Client: The target is a SnoaL-like domain-containing protein from Actinomycetes. Its sequence, possibly a single domain, is: MTVRTKMQVLKGMYAAEAEYLAAGGPGEASFEPLAEFFSPQVVLHQAEALPYGGNWRGHEGMERFFLEMSRTWESFEMLAQDFLTPSDTAGPLVVLTQVRARSRATGRRLEFPILQTIEIQDGQIIDIHPFYWDTAEIAEACTNV

My starting design is a 76-residue minibinder: SMEERIRALAEKLKEEGPKNGDYVEQFLDAFDDGDEEEAEEALQRLLRRYIKEARKSGDKRAFMLFIMLMMLFRSR

Modelled complex:
Amino acid sequence: MTVRTKMQVLKGMYAAEAEYLAAGGPGEASFEPLAEFFSPQVVLHQAEALPYGGNWRGHEGMERFFLEMSRTWESFEMLAQDFLTPSDTAGPLVVLTQVRARSRATGRRLEFPILQTIEIQDGQIIDIHPFYWDTAEIAEACTNV
Amino acid sequence: SMEERIRALAEKLKEEGPKNGDYVEQFLDAFDDGDEEEAEEALQRLLRRYIKEARKSGDKRAFMLFIMLMMLFRSR
Repeated sequence: MTVRTKMQVLKGMYAAEAEYLAAGGPGEASFEPLAEFFSPQVVLHQAEALPYGGNWRGHEGMERFFLEMSRTWESFEMLAQDFLTPSDTAGPLVVLTQVRARSRATGRRLEFPILQTIEIQDGQIIDIHPFYWDTAEIAEACTNV
Repeated sequence: SMEERIRALAEKLKEEGPKNGDYVEQFLDAFDDGDEEEAEEALQRLLRRYIKEARKSGDKRAFMLFIMLMMLFRSR
């Protein structure tokens, strides 16, 4: 067994996430293969303005986060990713992801960038902090008027 | 030009976050010298500083502006 770089851990997590969702996601598939990539002390610092905003903690928190994402979005597709840090960086990984999503509440489609900082310790993700250029646009698309 | 846009963003970064002004100048010095490896290293030092500031203060303006600079530099 070789020591995985931070980038290998992150890309492994993305692959496990894709498999989780392809198998039906929350309520249909086991979260355990995806959970292995997260520290039991993980915190996701999601933007408060979003329907799935706030701090999501630990494996239970992350599972609930994916449930709230599935309740918000009919589809959520990563169109492109730019990895802005070296794979073996001493600090957090930084990823810029272009997303295309369709809201369940309104049926609206939108595309938006998400900038994420991701801290990895001992081969597990311990901190995820997404940043958005325009949370108002996203929140509006998810709100029935 | 791309170079003019990069310089303009760098100057705006110094205005938005003067605390990092010396680090932005380190990038500009390497960029002006054509030292791509040193310029990239300078960008990575800045990135770590902006992440820390954005997480600490919650003010993301300089961080998001810096990312625009970084993406321009990498698109060359």

Where does it sit?

Consultant: Its third and fourth helices lie across the target's strands and adjoining loops. There the target offers hydrophobic Leu84, Val94, Leu115, Phe131 and Trp133, along with acidic Glu119 and Asp127. All structures here are computed, as are the effects on binding; nothing is measured.

Client: Binder Ala54 rests against target Phe131. What is the expected binding outcome of Ala54 to Leu?

Consultant: Probably greatly diminished binding, with no reliable pose predicted. Leucine may be too bulky where the helix approaches that ring.

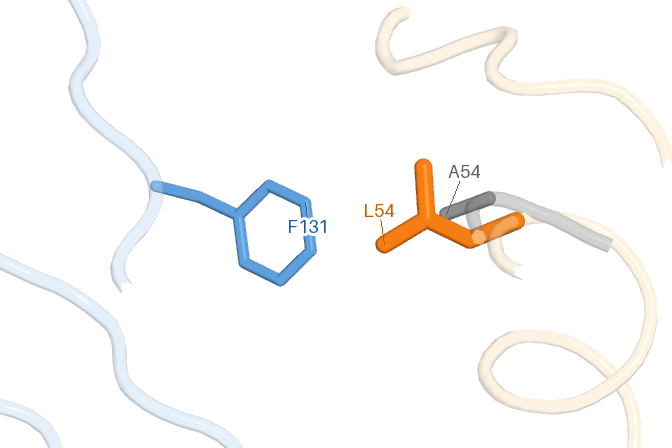
Ala54 to Leu beside target Phe131, with the old side chain gray, the new one orange and target residues blue. These views use one predicted model apiece and draw its polar contacts as dashes; the text goes by what most predictions agree on, which may be fewer bonds.

Client: Binder Leu47 and Ile51 touch target Val94, Arg55 pairs with Glu119 and Asp127, and Phe63 covers Leu115, Thr117 and Phe131. Judge Leu47 to Phe, Ile51 to Val, Arg55 to Lys and Phe63 to Met together: does binding drop?

Consultant: Yes, predicted binding drops steeply, and no convincing complex forms. This design cannot tell us which substitution is responsible.

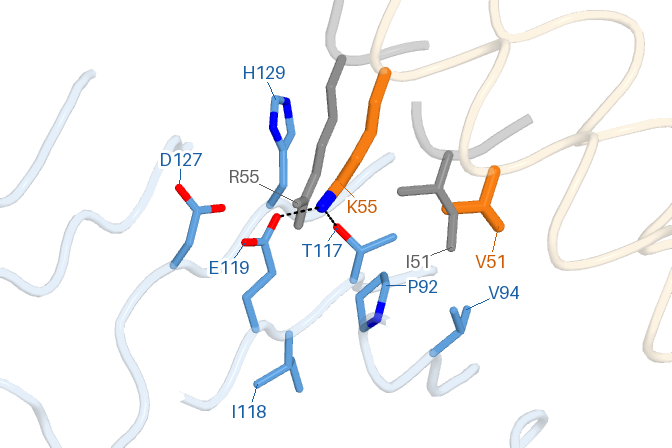
Arg55 to Lys and Ile51 to Val near target Val94, Thr117, Glu119 and Asp127.

Client: Binder Arg74 hydrogen-bonds to the target's Phe83 backbone and leans on Leu84. What's the likely effect of Arg74 to Tyr?

Consultant: Likely a loss in predicted binding. Tyrosine finds no lasting contact, and binder Met71 leaves target Leu84. A rigid ring may be unable to follow arginine's path.

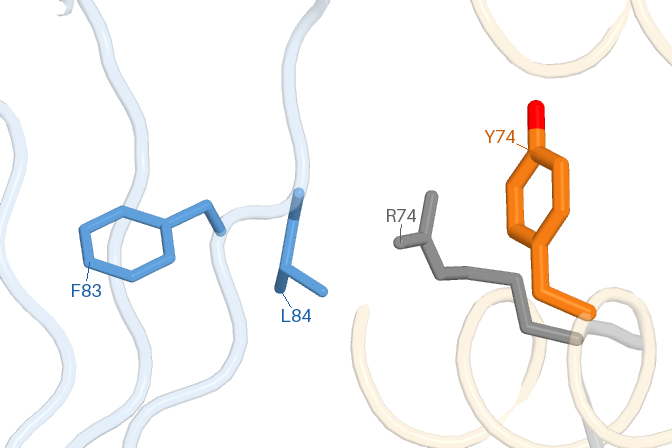
Arg74 to Tyr beside target Phe83 and Leu84.

Client: Binder Met71 touches target Asp82, Leu84 and Leu96. What do you expect from Met71 to Ala, plus Arg55 to Phe, Phe63 to Val and Arg74 to Leu?

Consultant: Probably much weaker binding, with no dependable pose predicted. Removing the salt bridges while shrinking hydrophobic side chains could explain it, though the effects are inseparable.

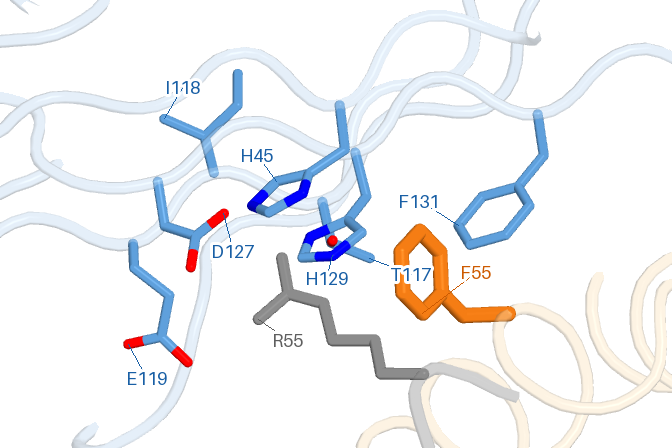
Arg55 to Phe near target Thr117, Glu119 and Asp127.

Client: Binder Met64 reaches target Leu115, Phe131 and Trp133. Judge Met64 to Ile: does binding drop?

Consultant: Yes, it is predicted to drop sharply. Isoleucine retains only Trp133, and hydrogen bonds to the target backbone at Leu84 and Tyr132 vanish. Branching so near the helix backbone may upset the fit.

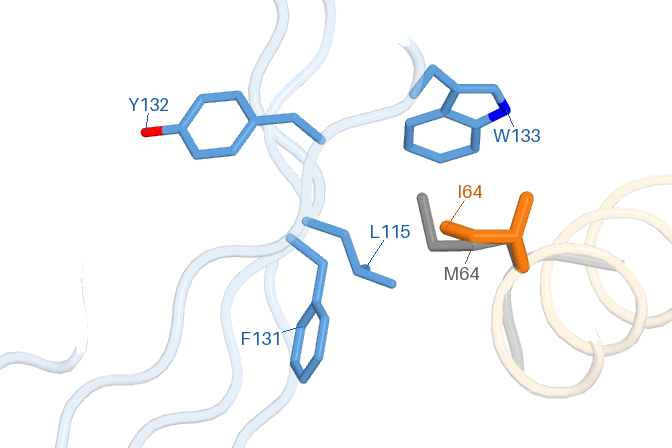
Met64 to Ile among target Leu115, Phe131, Tyr132 and Trp133.

Client: Binder Ile67 lies against target Leu84 and Leu115. What's the likely effect of Ile67 to Val?

Consultant: Likely no real change in predicted binding. Valine keeps both contacts, which apparently suffices, although binder Met70 and Met71 part from Leu84. Isoleucine stays.

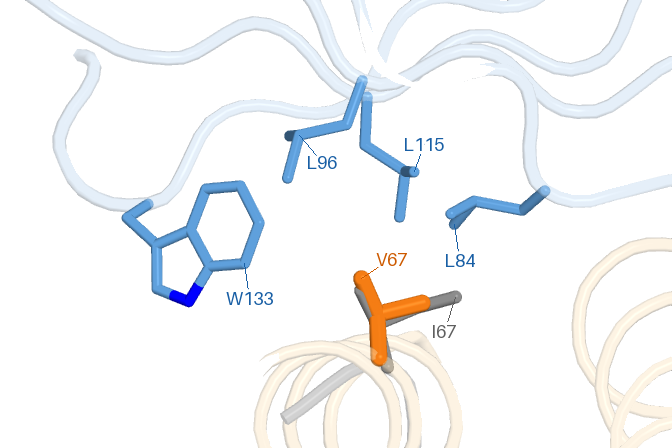
Ile67 to Val near target Leu84 and Leu115.

Client: Binder Gln44 hydrogen-bonds to the target's Leu84 backbone and touches Pro86. What is the expected outcome of Gln44 to Arg with Leu47 to Met, Arg55 to Lys and Phe63 to Tyr?

Consultant: Probably severely diminished binding; the prediction settles on no clear placement. A disrupted hydrogen bond or a buried hydroxyl might contribute, but neither is isolated.

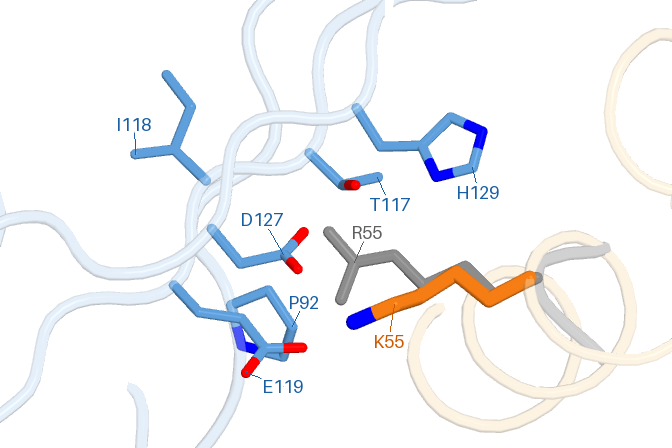
Arg55 to Lys, overlaid on the earlier design's pose, near target Thr117, Glu119 and Asp127.

Client: Binder Ile51 nestles against target Pro92, Val94 and Thr117. Does binding drop with Ile51 to Lys?

Consultant: Yes, predicted binding falls heavily, leaving no trustworthy pose. Burying a long, charged side chain on this largely nonpolar patch is probably costly.

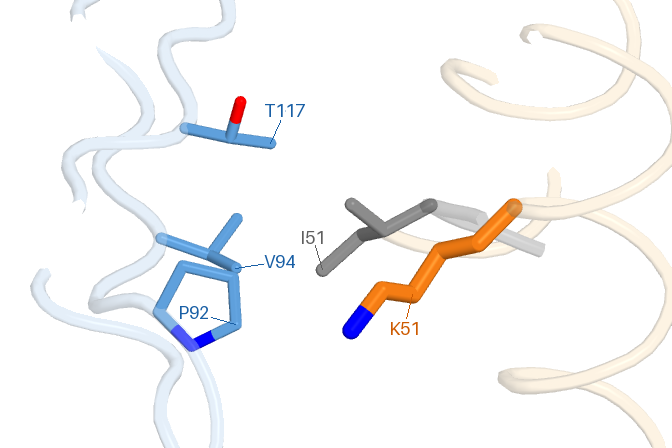
Ile51 to Lys beside target Pro92, Val94 and Thr117.

Client: Back to binder Arg74, on target Phe83 and Leu84. What's the likely effect of Arg74 to Met?

Consultant: Likely little change in computed binding, so arginine stays. Hydrogen bonds to the target's Phe83 and Tyr132 backbones go, but methionine still touches Leu84. Since tyrosine does not, that packing may matter more than charge.

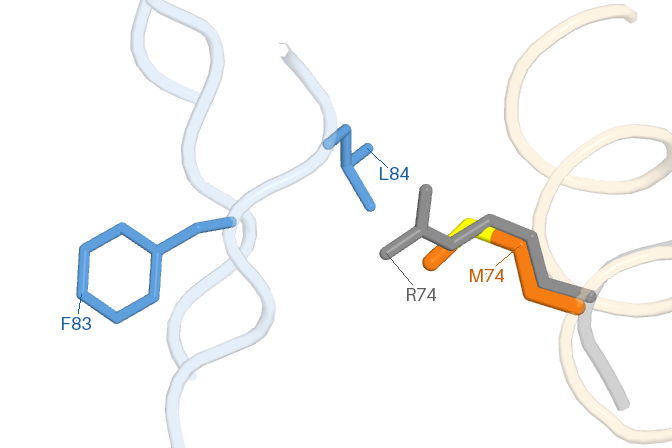
Arg74 to Met beside target Phe83 and Leu84.

Client: Binder Lys60 touches target Phe131 and hydrogen-bonds to the Tyr132 backbone. What is the expected outcome of Lys60 to Gln?

Consultant: Probably improved binding, by the prediction, so this becomes the working design. Glutamine makes the same contacts, which leaves the gain unexplained; perhaps a neutral amide is easier to bury than a charge.

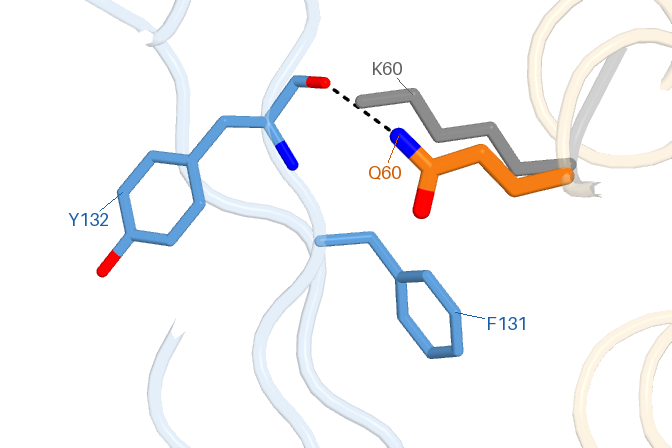
Lys60 to Gln beside target Phe131 and Tyr132.

Client: In that design, binder Phe63 covers target Leu115, Thr117 and Phe131. Judge Phe63 to Trp: does binding drop?

Consultant: Yes, a large drop is predicted. Tryptophan keeps those partners, but binder Gln60 loses its hydrogen bond and Met64 loses target Leu115. The larger ring may wedge the surfaces apart.

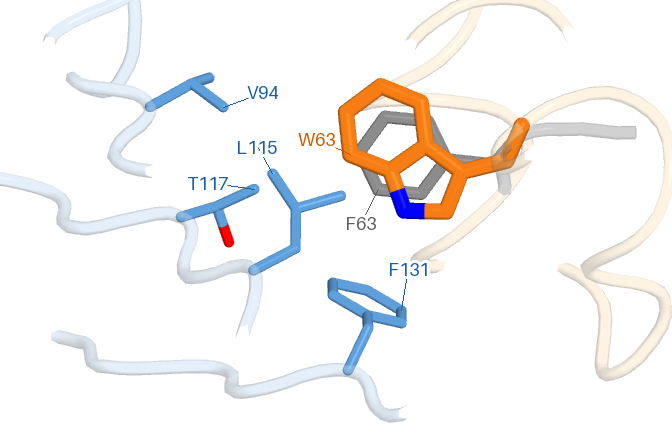
Phe63 to Trp among target Val94, Leu115, Thr117 and Phe131.

Client: Binder Gln44, Gln60 and Arg74 bond to the target backbone, while Ile67 now touches target Leu84, Leu115 and Trp133. What's the likely effect of Gln44 to Arg, Gln60 to Met, Ile67 to Lys and Arg74 to Tyr?

Consultant: Likely a major loss, with no credible complex predicted. Tyr74 is already unfavorable alone, and lysine in a hydrophobic patch may compound the damage.

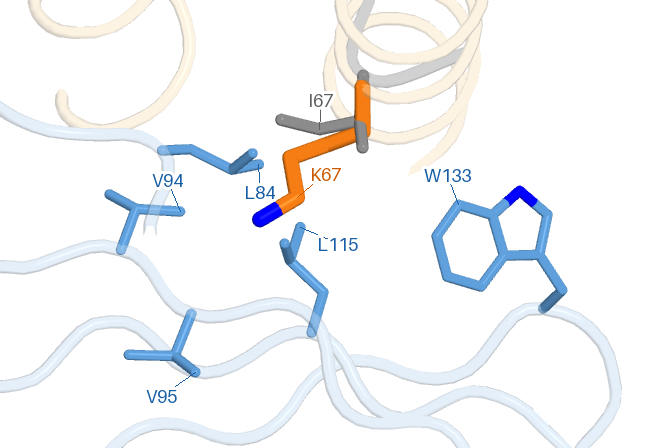
Ile67 to Lys, overlaid on the earlier design's pose, near target Leu84, Leu115 and Trp133.

Client: Return to binder Ile51, against target Pro92, Val94 and Thr117. What do you expect from Ile51 to Val?

Consultant: Probably stronger binding, as modelled, and Val51 joins Gln60 in the working design. Valine gives up Val94, but binder Leu47 gains target Leu84 and Thr85, and Arg55 bonds to the target's Thr117 backbone. The smaller side chain may let the helix settle closer.

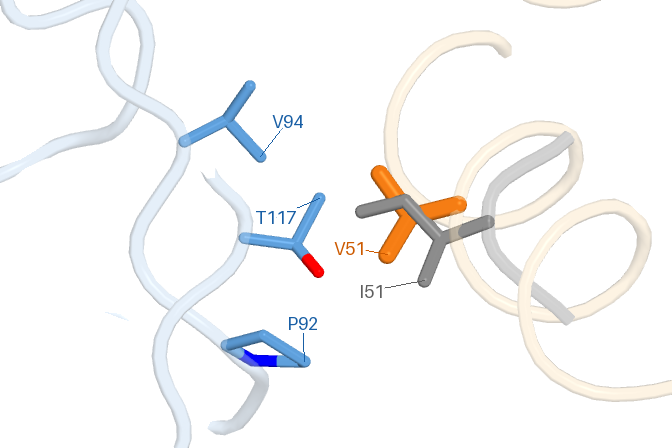
Ile51 to Val beside target Pro92, Val94 and Thr117.

Client: Binder Arg55 bonds to target Thr117 and the acidic pair, Gln60 bonds to Tyr132, Met64 spans Leu115 and the nearby aromatics, and Met68 grazes Trp133. Does binding drop with Arg55 to Lys, Gln60 to Asn, Met64 to Leu and Met68 to Val?

Consultant: No, predicted binding holds steady, and none is kept. Lys55 preserves the salt bridges, Asn60 touches only target Phe131, Leu64 only Trp133, and Val68 remains peripheral. Binder Arg74 regains its bond to target Phe83, perhaps offsetting the lost contacts.

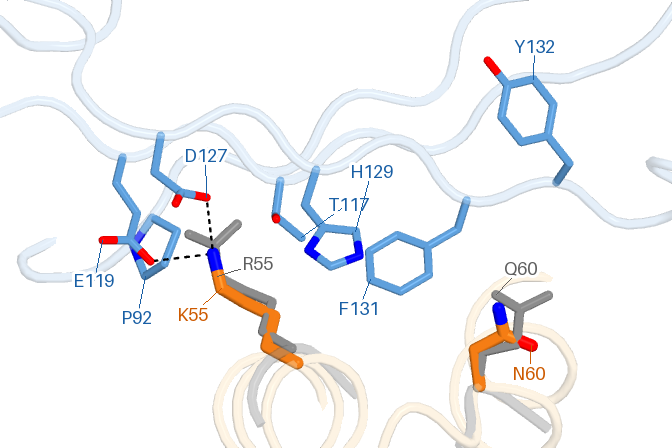
Arg55 to Lys and Gln60 to Asn near target Glu119, Asp127, Phe131 and Tyr132.

Client: Binder Ala54 still rests on target Phe131. What's the likely effect of Ala54 to Glu?

Consultant: Likely a large loss in predicted binding. Glutamate touches Phe131, but binder Gln60 loses its hydrogen bond and Arg55 its packing against target Thr117. Together with leucine's result, this suggests there is little room here.

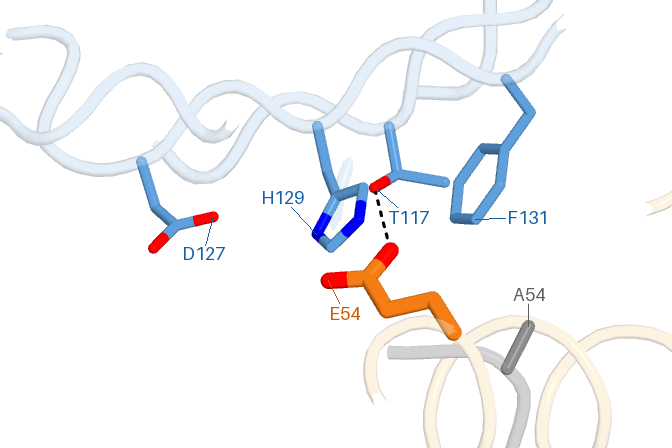
Ala54 to Glu near target Thr117, Asp127, His129 and Phe131.

Client: Binder Gln60, Phe63, Met64 and Ile67 collectively cover target Leu115 and Phe131 through Trp133. What is the expected outcome of Gln60 to Pro, Phe63 to Ile, Met64 to Ser and Ile67 to Met?

Consultant: Probably diminished binding, the prediction says. Pro60 only skims target Phe131 and Ile63 misses Thr117, although Ser64 bonds to the Tyr132 backbone and Met67 spreads to Leu96, Pro113 and Ile114. The new contacts apparently fail to repay the losses.

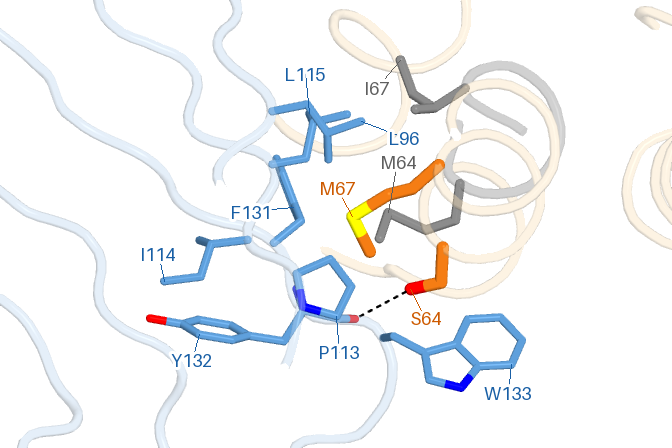
Ile67 to Met and Met64 to Ser near target Leu96, Leu115, Tyr132 and Trp133.

Client: Binder Leu47 meets target Leu84, Thr85 and Val94. Judge Leu47 to Phe: does binding drop?

Consultant: Yes, computed binding plunges. Phenylalanine keeps those neighbors, but binder Gln44 and Arg55 lose their bonds to the target backbone, and Val51 leaves target Thr117. The ring probably props the helix away.

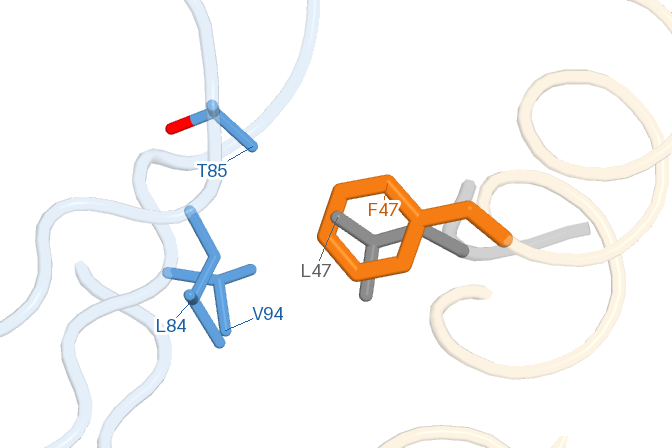
Leu47 to Phe beside target Leu84, Thr85 and Val94.

Client: Binder Val24 has no stable target contact. Arg55 engages target Thr117, His129, Phe131 and the acidic pair; Phe63 covers Leu115, Thr117 and Phe131; Met71 touches Asp82 and Leu96. What's the likely effect of Val24 to Ile, Arg55 to Lys, Phe63 to Leu and Met71 to Leu?

Consultant: Likely a gain in predicted binding, and all four enter the working design. Ile24 stays off the interface. Lys55 retains the salt bridges and a bond to target Thr117, Leu63 keeps Leu115 and Phe131, and Leu71 keeps Leu96. Binder Arg74 gains a salt bridge with target Asp82. More compact side chains may seat better, but no single substitution can take the credit.

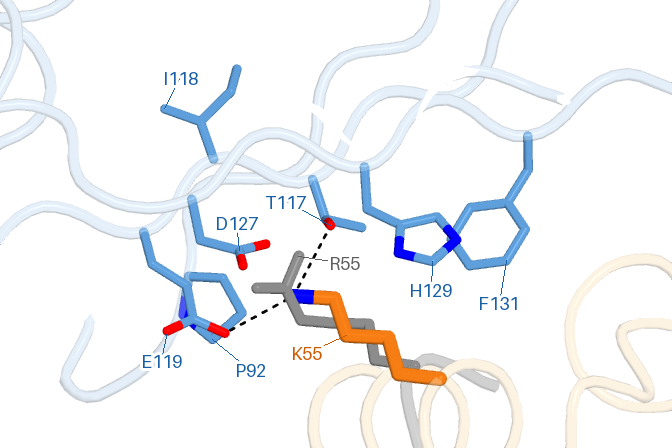
Arg55 to Lys near target Thr117, Glu119, Asp127 and His129.

Client: Binder Lys14, on the first helix, has no persistent target contact. What do you expect from Lys14 to Met?

Consultant: Probably unchanged binding, as modelled, so lysine stays. Methionine is also off the interface, which presumably explains the result, though binder Leu47 slips from target Leu84.

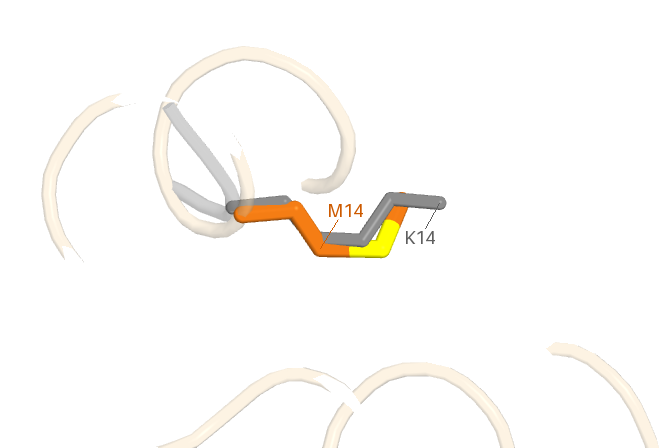
Lys14 to Met, with no target residue close enough to draw.

Client: Which design is best overall?

Consultant: The working design, carrying Val24 to Ile, Ile51 to Val, Arg55 to Lys, Lys60 to Gln, Phe63 to Leu and Met71 to Leu. It is predicted to bind far better than the start, with a confidently modelled interface.

Its sequence is: SMEERIRALAEKLKEEGPKNGDYIEQFLDAFDDGDEEEAEEALQRLLRRYVKEAKKSGDQRALMLFIMLMLLFRSR

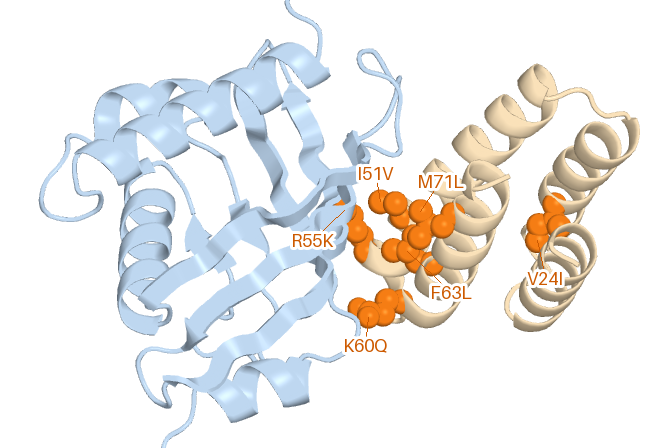
The final complex, with the target pale blue, the binder pale orange and side chains differing from the start as orange spheres.

Client: What does this target want from a binder?

Consultant: The predictions favor a close-fitting hydrophobic face with polar anchors. On the binder's third helix, that means medium-sized Leu47 against target Leu84 and Val94, compact Val51 against Thr117, and tiny Ala54 against Phe131. On the fourth, nonpolar Leu63, Met64 and Ile67 cover target Leu115 and the aromatic stretch from Phe131 to Trp133, while Met70 and Leu71 meet target Leu84 and Leu96.

For anchors, they favor glutamines at binder positions 44 and 60 bonding to the target backbone, and a positive charge at 55 facing target Glu119 and Asp127. Position 74 suits a long, flexible side chain along target Leu84, where arginine can also reach Asp82.

They argue against extra bulk at binder positions 47 and 54, lysine at 51, tryptophan at 63, isoleucine at 64 and tyrosine at 74. Watch the neighbors too: a larger side chain can keep all its own contacts while hydrogen bonds elsewhere are lost.